Target, the sporulation protein from Avibacterium: MTKDSLGKFKLSNANANSKLPVVGNVTEYGDIKVNGIITVSKAKYPETATHINDAINKGHPNILTIDRKGAAKRRREALSNIPAKKGFDRDEYPPAMFAEGGKNSSIRYISPSDNRGAGSCIGIQCRKFNDGDKIKIEIRE

Starting antibody Fv, numbered sequentially along each chain: VH: EVQLVESGGGLVQPGGSLRLSCAASGFTFSDESFHWVRQAPGKGLEWVARIFPFNLKTRYADSVKGRFTISADTSKNTAYLQMNSLRAEDTAVYYCSRDDSLLGPGLAVWGQGTLVTVSS VL: DIQMTQSPSSLSASVGDRVTITCRASQDIFLNLAWYQQKPGKAPKLLIYSASRLYSGVPSRFSGSRSGTDFTLTISSLQPEDFATYYCQQSSSLPLTFGQGTKVEIK

Predicted complex (target, then binder):
């Protein structure tokens, strides 16, 4: 990514649908503008970080849209068919506070301390963004 | 009980083709990935390919890329491995396996394997 | 590709012994490590997932641990049914890669 694209990404392979021009070595036709980057420490939150990485490797998005007002519904939809397990939380990726979450989220049983710590960390980093803003999530040390 | 059953193995000449099937029962396709893992006689385990049935995204080991194609038919709960341009070094027991996204890293379910022999 | 170096390649032990098998990753794979048991003519069975979590139905004498890029499978008190070949496997990145295996034999 170039400096001029900080906060702004281009990603055009979404569709090759066709009408887009073909140029250069940068990710062609992928133009995803982000308002910021948030991080999850794999040293502090190893289970959440592992889940995020696995989900992204399977094709879940790493650029997410904040939508707090839809969060409760998406959480209910994501967890509706996944039983609670004693001693664990049901971690969601993408998290329900993002429009990309919900019924198609990846679900994993992780320890409550990891889940709740990572969730708080994500929430704090997202405070400066409005609903509709796009963020990129990254795993950091 | 979740089960995976492989079929389609057999004896084939070099350059030939074979299609393996992996029928899943006791569970429907969901967020879990399906993998093919092979084991040459007397040797260790080698990952071959993965498909994620949710989006059909596929990935291959370099040793098979361009010759093998993994696919899935979710309506039949079945994954496939089409093997073309077979070579003697492809001789192995082929296992189908599945991860469990709820648990974490690890191939939780394995079939019993199907033998593929590539020999003149 | 991430290489998994497993040691020892074989060992002999008696029932009741504590057995330790080590696996080293060529780069950081954090918790993306599993352990499998395989008996002759059978498919591998998952023992440990996420480096240290015991898979359902696996006896508590099995445990896994991590120190940096070094991973250890421990059998606290070897039982007759534990004589088998054991493999580690990383899933941090594709291709998935396995250690070469450790054969545990009766002494």
């Amino acid at each position: 990514m170039t400096k001029d694209s900080l906060g702004k990404f281009k990603l055009s392979n979404a569709n090759a649908n066709s009408k887009l021009p073909v140029v250069g070595n940068v990710t062609e036709y992928g133009d995803i503008k982000v308002n910021g980057i948030i991080t999850v420490s794999k040293a502090k939150y190893p289970e959440t970080a592992t889940h995020i990485n696995d989900a992204i490797n399977k094709g879940h998005p790493n650029i997410l849209t904040i939508d707090r007002k839809g969060a409760a519904k998406r959480r209910r939809e994501a967890l509706s068919n996944i039983p609670a397990k004693k001693g664990f939380d049901r971690d969601e990726y993408p998290p329900a506070m993002f429009a990309e979450g919900g019924k198609n989220s990846s679900i994993r049983y992780i320890s409550p301390s990891d889940n709740r710590g990572a969730g708080s960390c994500i929430g704090i980093q997202c405070r400066k963004f409005n609903d509709g803003d796009k963020i990129k999530i990254e795993i950091r040390e | 009980e979740v089960q995976l059953v492989e079929s389609g193995g057999g004896l084939v000449q070099p350059g030939g083709s074979l299609r393996l099937s992996c029928a899943a029962s006791g569970f429907t396709f969901s967020d879990e990935s399906f993998h093919w893992v092979r084991q040459a006689p007397g040797k260790g385990l080698e990952w071959v390919a993965r498909i994620f049935p949710f989006n059909l995204k596929t990935r291959y080991a370099d040793s098979v890329k361009g010759r093998f194609t993994i696919s899935a038919d979710t309506s039949k709960n079945t994954a496939y491995l089409q093997m073309n341009s077979l070579r003697a070094e492809d001789t192995a027991v082929y296992y189908c396996s599945r991860d469990d996204s709820l648990l974490g890293p690890g191939l939780a379910v394995w079939g019993q394997g199907t033998l593929v022999t590539v020999s003149s | 590709d991430i290489q998994m170096t497993q040691s020892p390649s074989s060992l002999s032990a008696s029932v009741g012994d504590r057995v330790t098998i080590t696996c080293r990753a060529s780069q950081d794979i954090f918790l993306n490590l599993a352990w499998y048991q395989q008996k002759p003519g059978k498919a591998p069975k998952l023992l440990i997932y996420s480096a240290s979590r015991l898979y359902s139905g696996v006896p508590s004498r099995f445990s896994g641990s991590r120190s940096g890029t070094d991973f250890t499978l421990t059998i606290s008190s070897l039982q007759p049914e534990d004589f088998a070949t054991y493999y580690c496997q990383q899933s941090s990145s594709l291709p998935l890669t396995f250690g070469q295996g450790t054969k545990v034999e009766i002494k």

All structures and outcomes here are computed predictions, untested by experiment.

## Trial 1: heavy 102

Changing heavy leucine 102 to isoleucine leaves predicted affinity about the same, and the starting design remains the baseline. Both side chains, in CDR-H3, sit against target Ile82, Ile107 and Tyr109, while the main chain hydrogen bonds to that of Tyr109. The binder moves, but this hydrophobic patch appears to accept either aliphatic shape.

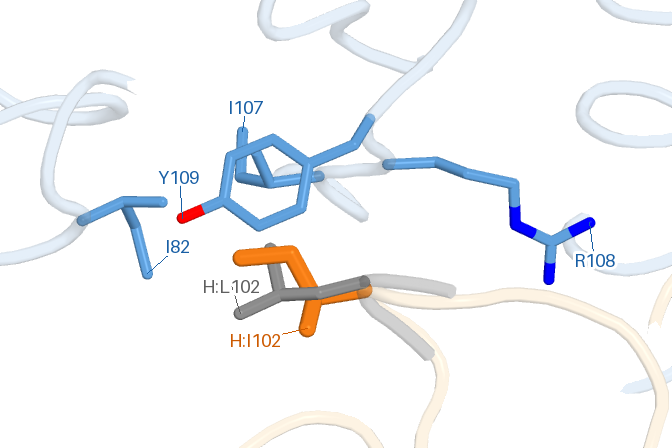
Heavy leucine 102 (gray) to isoleucine (orange), with target Ile82, Ile107, Arg108 and Tyr109 in blue. Only one of the repeated predictions is pictured each time, with dashes for its possible hydrogen bonds; the text goes by what most predictions agree on, which may be fewer bonds.

## Trial 2: heavy 102 and 105

With heavy leucine 102 to tyrosine and heavy proline 105 to isoleucine, the design is predicted to bind worse, and neither edit is kept. Tyrosine retains leucine's contacts, but isoleucine gives up proline's contact with target Thr50. Heavy Asp31 loses its backbone hydrogen bond to target Lys58, while light Asn32 gains a hydrogen bond to target Asp54. Either edit could be responsible.

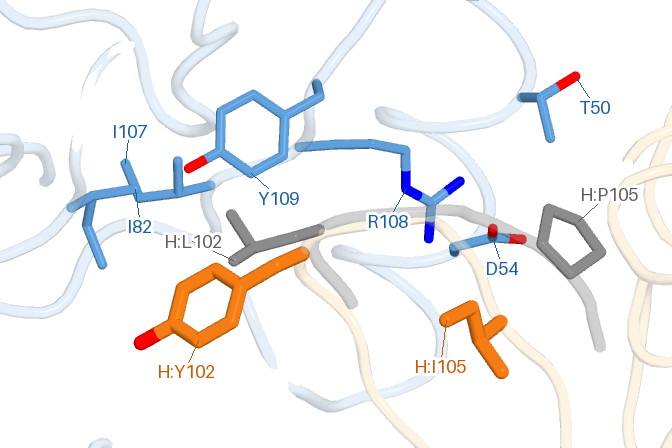
Heavy leucine 102 to tyrosine and proline 105 to isoleucine, with target Thr50, Asp54, Ile82 and Tyr109.

## Trial 3: heavy 102 and 104

Heavy leucine 102 to glutamate, paired with heavy glycine 104 to proline, sends computed binding far down. The baseline stands. The variant cannot be placed reliably on the target, so its contacts are unknown. A charge facing the hydrophobic patch and a stiffened loop beside target Arg108 are both plausible causes.

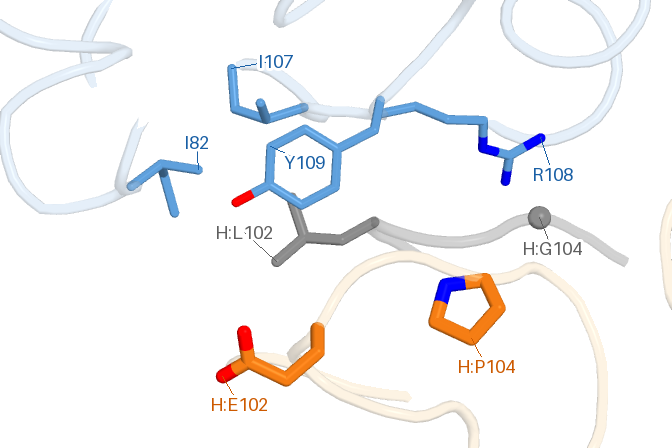
Heavy leucine 102 to glutamate and glycine 104 to proline, overlaid on the earlier pose beside target Ile82, Ile107, Arg108 and Tyr109.

## Trial 4: heavy 101 and light 92

After heavy serine 101 to aspartate and light serine 92 to isoleucine, predicted affinity is much lower, and both edits are dropped. Aspartate keeps the backbone hydrogen bond to target Arg108 and adds a salt bridge to target Lys58. However, the binder repositions, heavy Asp31 loses its bond to that lysine, and isoleucine lacks serine's faint contact with target Asn53 and Asn57. A new salt bridge does not guarantee a net gain.

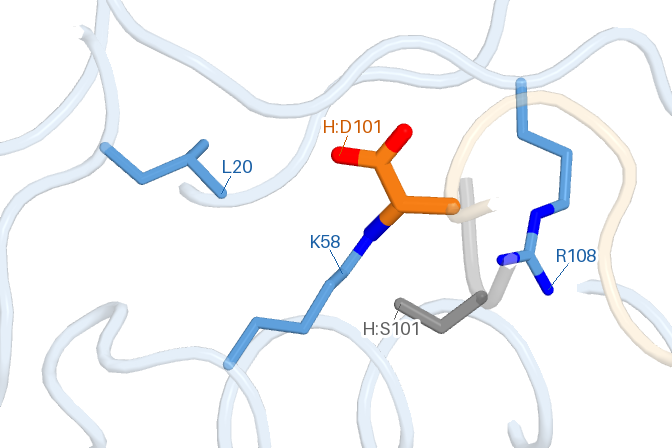
Heavy serine 101 to aspartate near target Leu20, Lys58 and Arg108, with the old binder overlaid on the new pose.

## Trial 5: heavy 103

Heavy leucine 103 to valine is level with the baseline by the score and is not adopted. Leucine only grazes target Lys85 and Arg108, and valine only Arg108, suggesting a peripheral position. Target Lys58 trades its bond with heavy Asp31 for a salt bridge with heavy Glu32, and light Leu31 comes away from target Pro46.

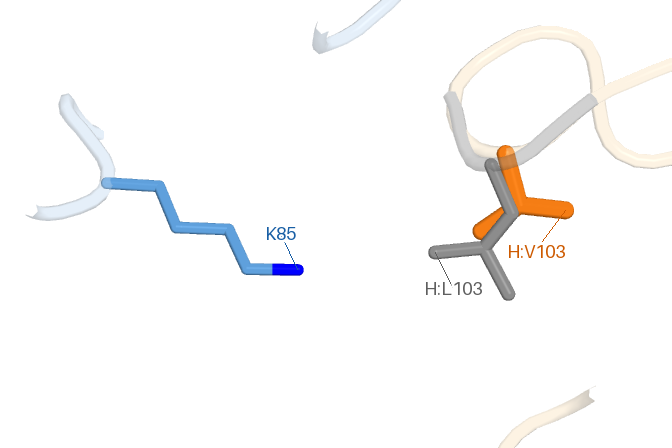
Heavy leucine 103 to valine, beside target Lys85.

## Trial 6: heavy 52

The variant with heavy phenylalanine 52 to tryptophan is predicted to bind better and becomes the baseline. Local contacts do not explain this: phenylalanine, in CDR-H2, rests against target Lys58, whereas tryptophan has no consistent partner.

The gain may come from the binder settling differently. Light Phe30 now meets target Thr50 and Asn53, and light Leu31 forms a backbone hydrogen bond to Thr50. In exchange, heavy Asp31 and Asp99 lose their respective hydrogen bond and salt bridge to target Lys58, and heavy Pro105 leaves target Thr50.

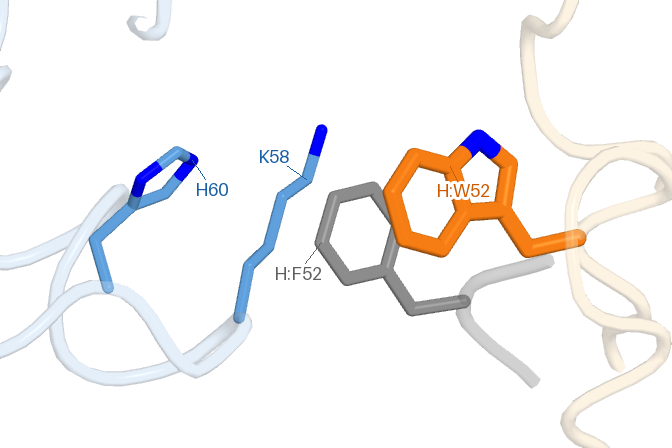
Heavy phenylalanine 52 to tryptophan, with target Lys58 and His60.

## Trial 7: heavy 102

Heavy leucine 102 to tryptophan is far inferior by the score and is discarded. The main-chain bond to target Tyr109 survives, but the side chain exchanges target Ile107 for Pro83. The binder moves, adding a backbone hydrogen bond from light Ser92 to target Asn57. The broad indole probably fits the patch less well than leucine.

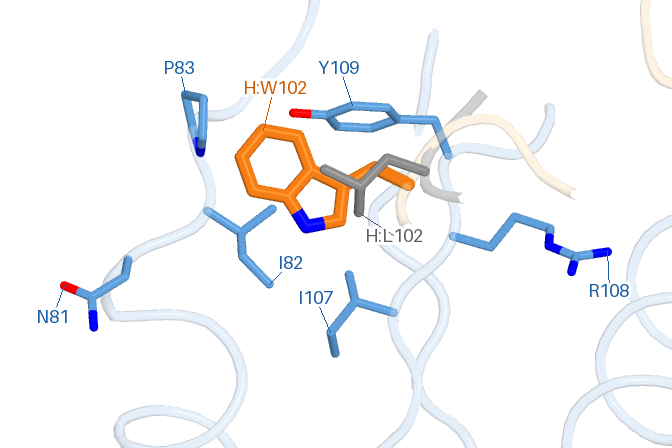
Heavy leucine 102 to tryptophan, among target Ile82, Pro83, Ile107 and Tyr109.

## Trial 8: light 31

With light leucine 31 to methionine, computed binding goes down, so leucine stays. In CDR-L1, it lies against Pro46, Glu47 and Thr50 of a target helix and makes a backbone hydrogen bond to Thr50. Methionine merely brushes Pro46, and neighbouring light Phe30 loses target Ala49 and Thr50. A flexible, unbranched chain may seat this loop less securely.

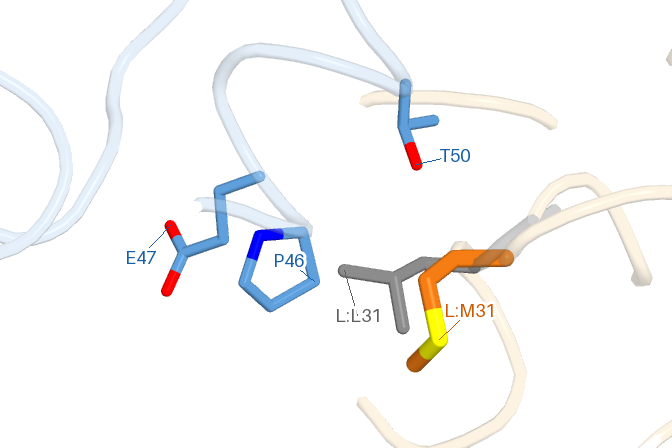
Light leucine 31 to methionine, with target Pro46, Glu47 and Thr50.

## Trial 9: light 31

Light leucine 31 to phenylalanine lowers predicted affinity and is not kept. Of leucine's partners, the ring retains only target Pro46. Light Phe30 again loses target Ala49 and Thr50, and the salt bridge from light Asp28 to target Lys42 breaks. New heavy-chain contacts with target Lys58, Gly59 and His60 apparently do not compensate. Both replacements suggest that leucine's shape matters beyond its hydrophobicity.

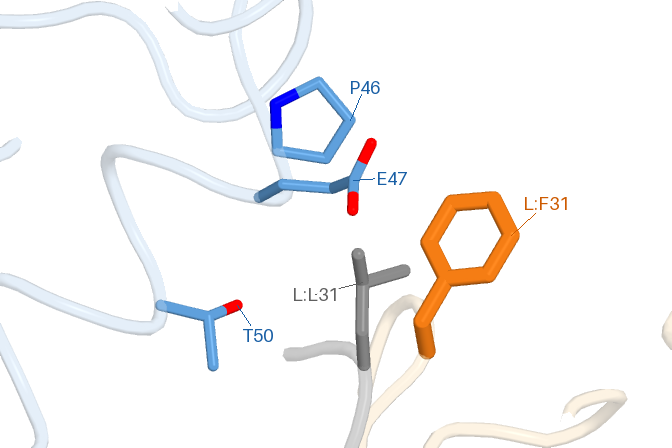
Light leucine 31 to phenylalanine, with target Pro46, Glu47 and Thr50.

## Trial 10: heavy 102

Changing heavy leucine 102 to phenylalanine gives a design predicted to bind much worse, and the baseline is unchanged. The ring keeps leucine's partners, and as the binder moves, heavy Phe54 reaches target Asn104 and light Ser92 bonds to target Asn57. These contacts do not account for the drop, though the trials at this position point to a preference for compact aliphatic side chains.

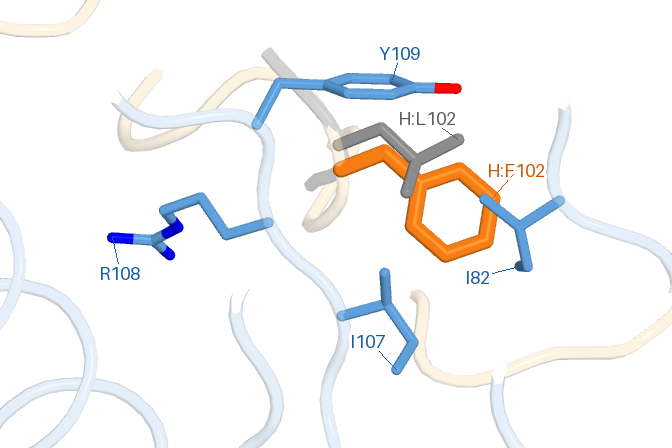
Heavy leucine 102 to phenylalanine, with target Ile82, Ile107, Arg108 and Tyr109.

## Trial 11: heavy 104

After heavy glycine 104 to alanine, computed binding falls steeply, so glycine is retained. A marginal contact with target Arg108 disappears, and the repositioned binder gains the same contacts with target Asn104 and Asn57 as in trial 10. That hardly explains so large a loss. CDR-H3 may need a backbone conformation, or a tight clearance, that glycine allows.

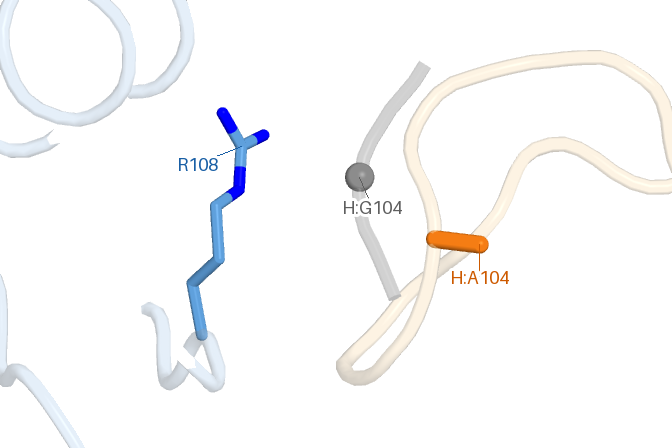
Heavy glycine 104 to alanine, beside target Arg108.

## Trial 12: light 30 and 94

Light phenylalanine 30 to leucine together with light leucine 94 to tyrosine is superior by the score, and both edits enter the baseline. The smaller light Leu30 keeps target Lys42, Thr50 and Asn53 but lets go of Ala49 and Ile139. Light 94, in CDR-L3, has no stable contact before or after.

In the adjusted pose, heavy Trp52 meets target His60, heavy Phe54 meets target Asn104, and heavy Asp31 regains its backbone bond to target Lys58. Better seating of the heavy chain may be the benefit, but neither edit can be credited alone.

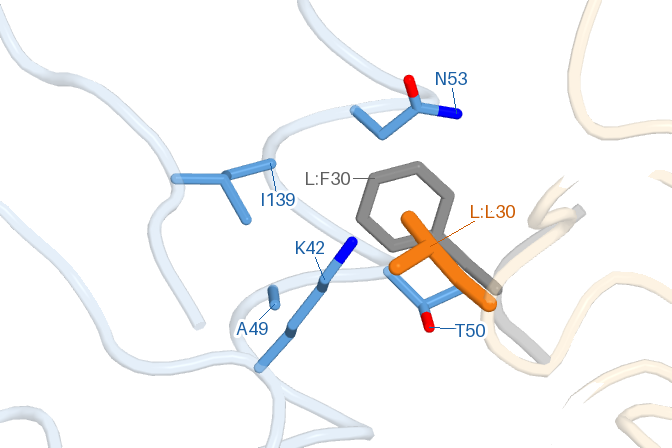
Light phenylalanine 30 to leucine, with target Lys42, Ala49, Thr50, Asn53 and Ile139.

## Trial 13: heavy 31

With heavy aspartate 31 to alanine, predicted affinity is higher, and the edit joins the baseline. This CDR-H1 residue keeps its backbone hydrogen bond to target Lys58 while giving up a salt bridge to it. The contacts offer no clear reason for the gain. Possibly the carboxylate costs more to strip of water than the charge pair returns.

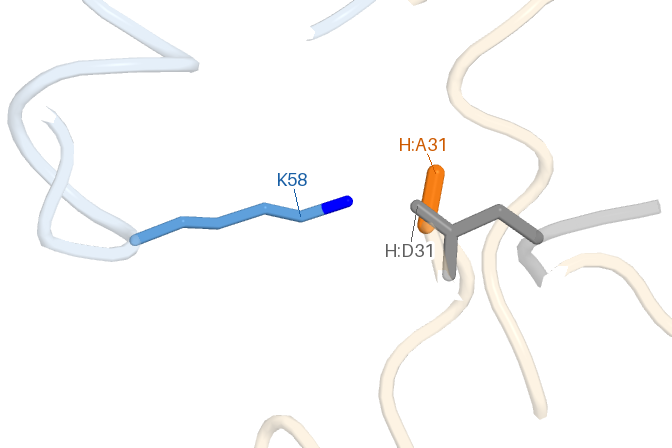
Heavy aspartate 31 to alanine, beside target Lys58.

## Trial 14: heavy 105

Heavy proline 105 to leucine brings computed binding sharply down and is rejected. In this baseline, proline again rests on target Thr50, whereas leucine lies against target Asp54. The binder is displaced, and hydrogen bonds from heavy Leu102 and Asn55 to the backbones of target Tyr109 and Lys58, respectively, are lost. Heavy Ser101 gains one to the backbone of target Ile107. Proline's ring probably helps hold CDR-H3 in register with the target strand.

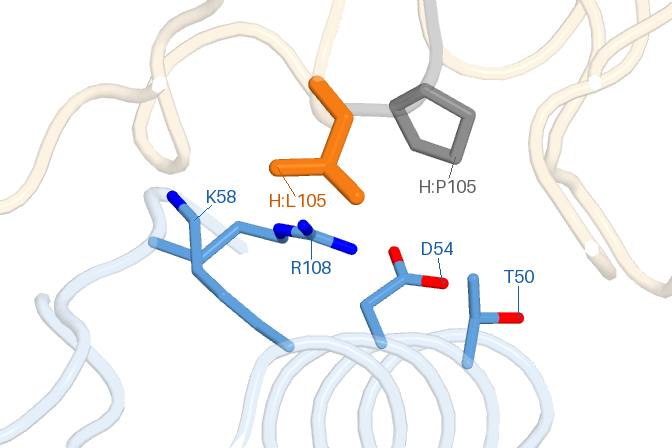
Heavy proline 105 to leucine, with target Thr50, Asp54, Lys58 and Arg108.

## Trial 15: heavy 105 and light 55

Combining heavy proline 105 to leucine with light tyrosine 55 to histidine gives far lower predicted affinity, and neither edit is carried forward. Light 55 makes no lasting target contact in either form. Leucine again moves to target Asp54 and the same bonds break, despite an added bond from heavy Arg50 to the backbone of target Lys58. Given trial 14, the proline edit is probably enough to explain the loss.

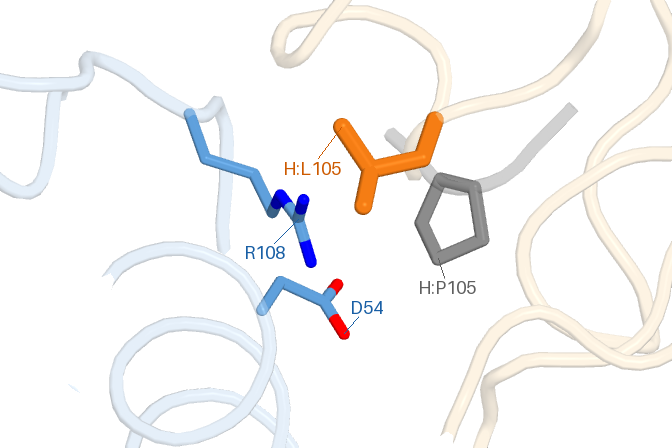
Heavy proline 105 to leucine near target Asp54 and Arg108, with the old binder overlaid on the new pose.

## The resulting design

The best design overall: VH: EVQLVESGGGLVQPGGSLRLSCAASGFTFSAESFHWVRQAPGKGLEWVARIWPFNLKTRYADSVKGRFTISADTSKNTAYLQMNSLRAEDTAVYYCSRDDSLLGPGLAVWGQGTLVTVSS VL: DIQMTQSPSSLSASVGDRVTITCRASQDILLNLAWYQQKPGKAPKLLIYSASRLYSGVPSRFSGSRSGTDFTLTISSLQPEDFATYYCQQSSSYPLTFGQGTKVEIK

It carries heavy aspartate 31 to alanine, heavy phenylalanine 52 to tryptophan, light phenylalanine 30 to leucine and light leucine 94 to tyrosine. It is predicted to bind far better than the start, with a confidently modelled interface.

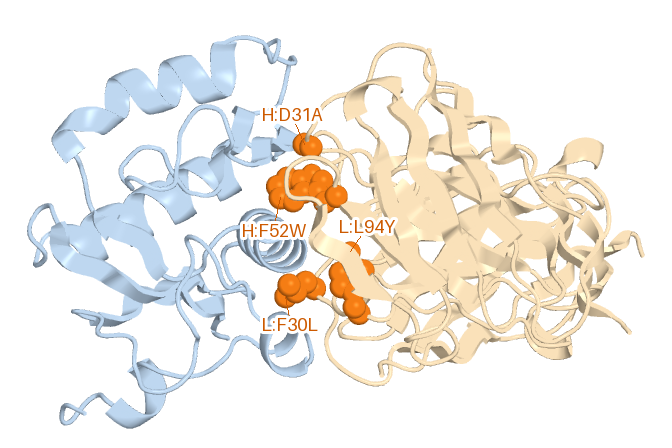
The final complex, with the target pale blue, the binder pale orange and the changed side chains as orange spheres.

## What the predictions favor

At the target's Ile82, Ile107 and Tyr109 patch, the predictions favor leucine at heavy 102, with isoleucine tolerated in the starting design. Backbone bonds from heavy Ser101 and Leu102 tie CDR-H3 to the target strand, probably supported by heavy Gly104 and Pro105.

Along the target helix, the preferred design has leucines at light 30 and 31, flanked by salt bridges from light Asp28 to target Lys42 and light Arg53 to target Glu47. Light Tyr94, tested only alongside Leu30, ends up against target Asn57. Around target Lys58, the favored arrangement is a large aromatic at heavy 52, which also meets target His60, a small neutral residue at heavy 31, and a salt bridge from heavy Asp99.

The predictions argue against aromatic rings at heavy 102, methionine or phenylalanine at light 31, and replacing heavy Gly104 or Pro105. Acidic residues at heavy 101 or 102 also look unfavorable, though each appears only with another edit.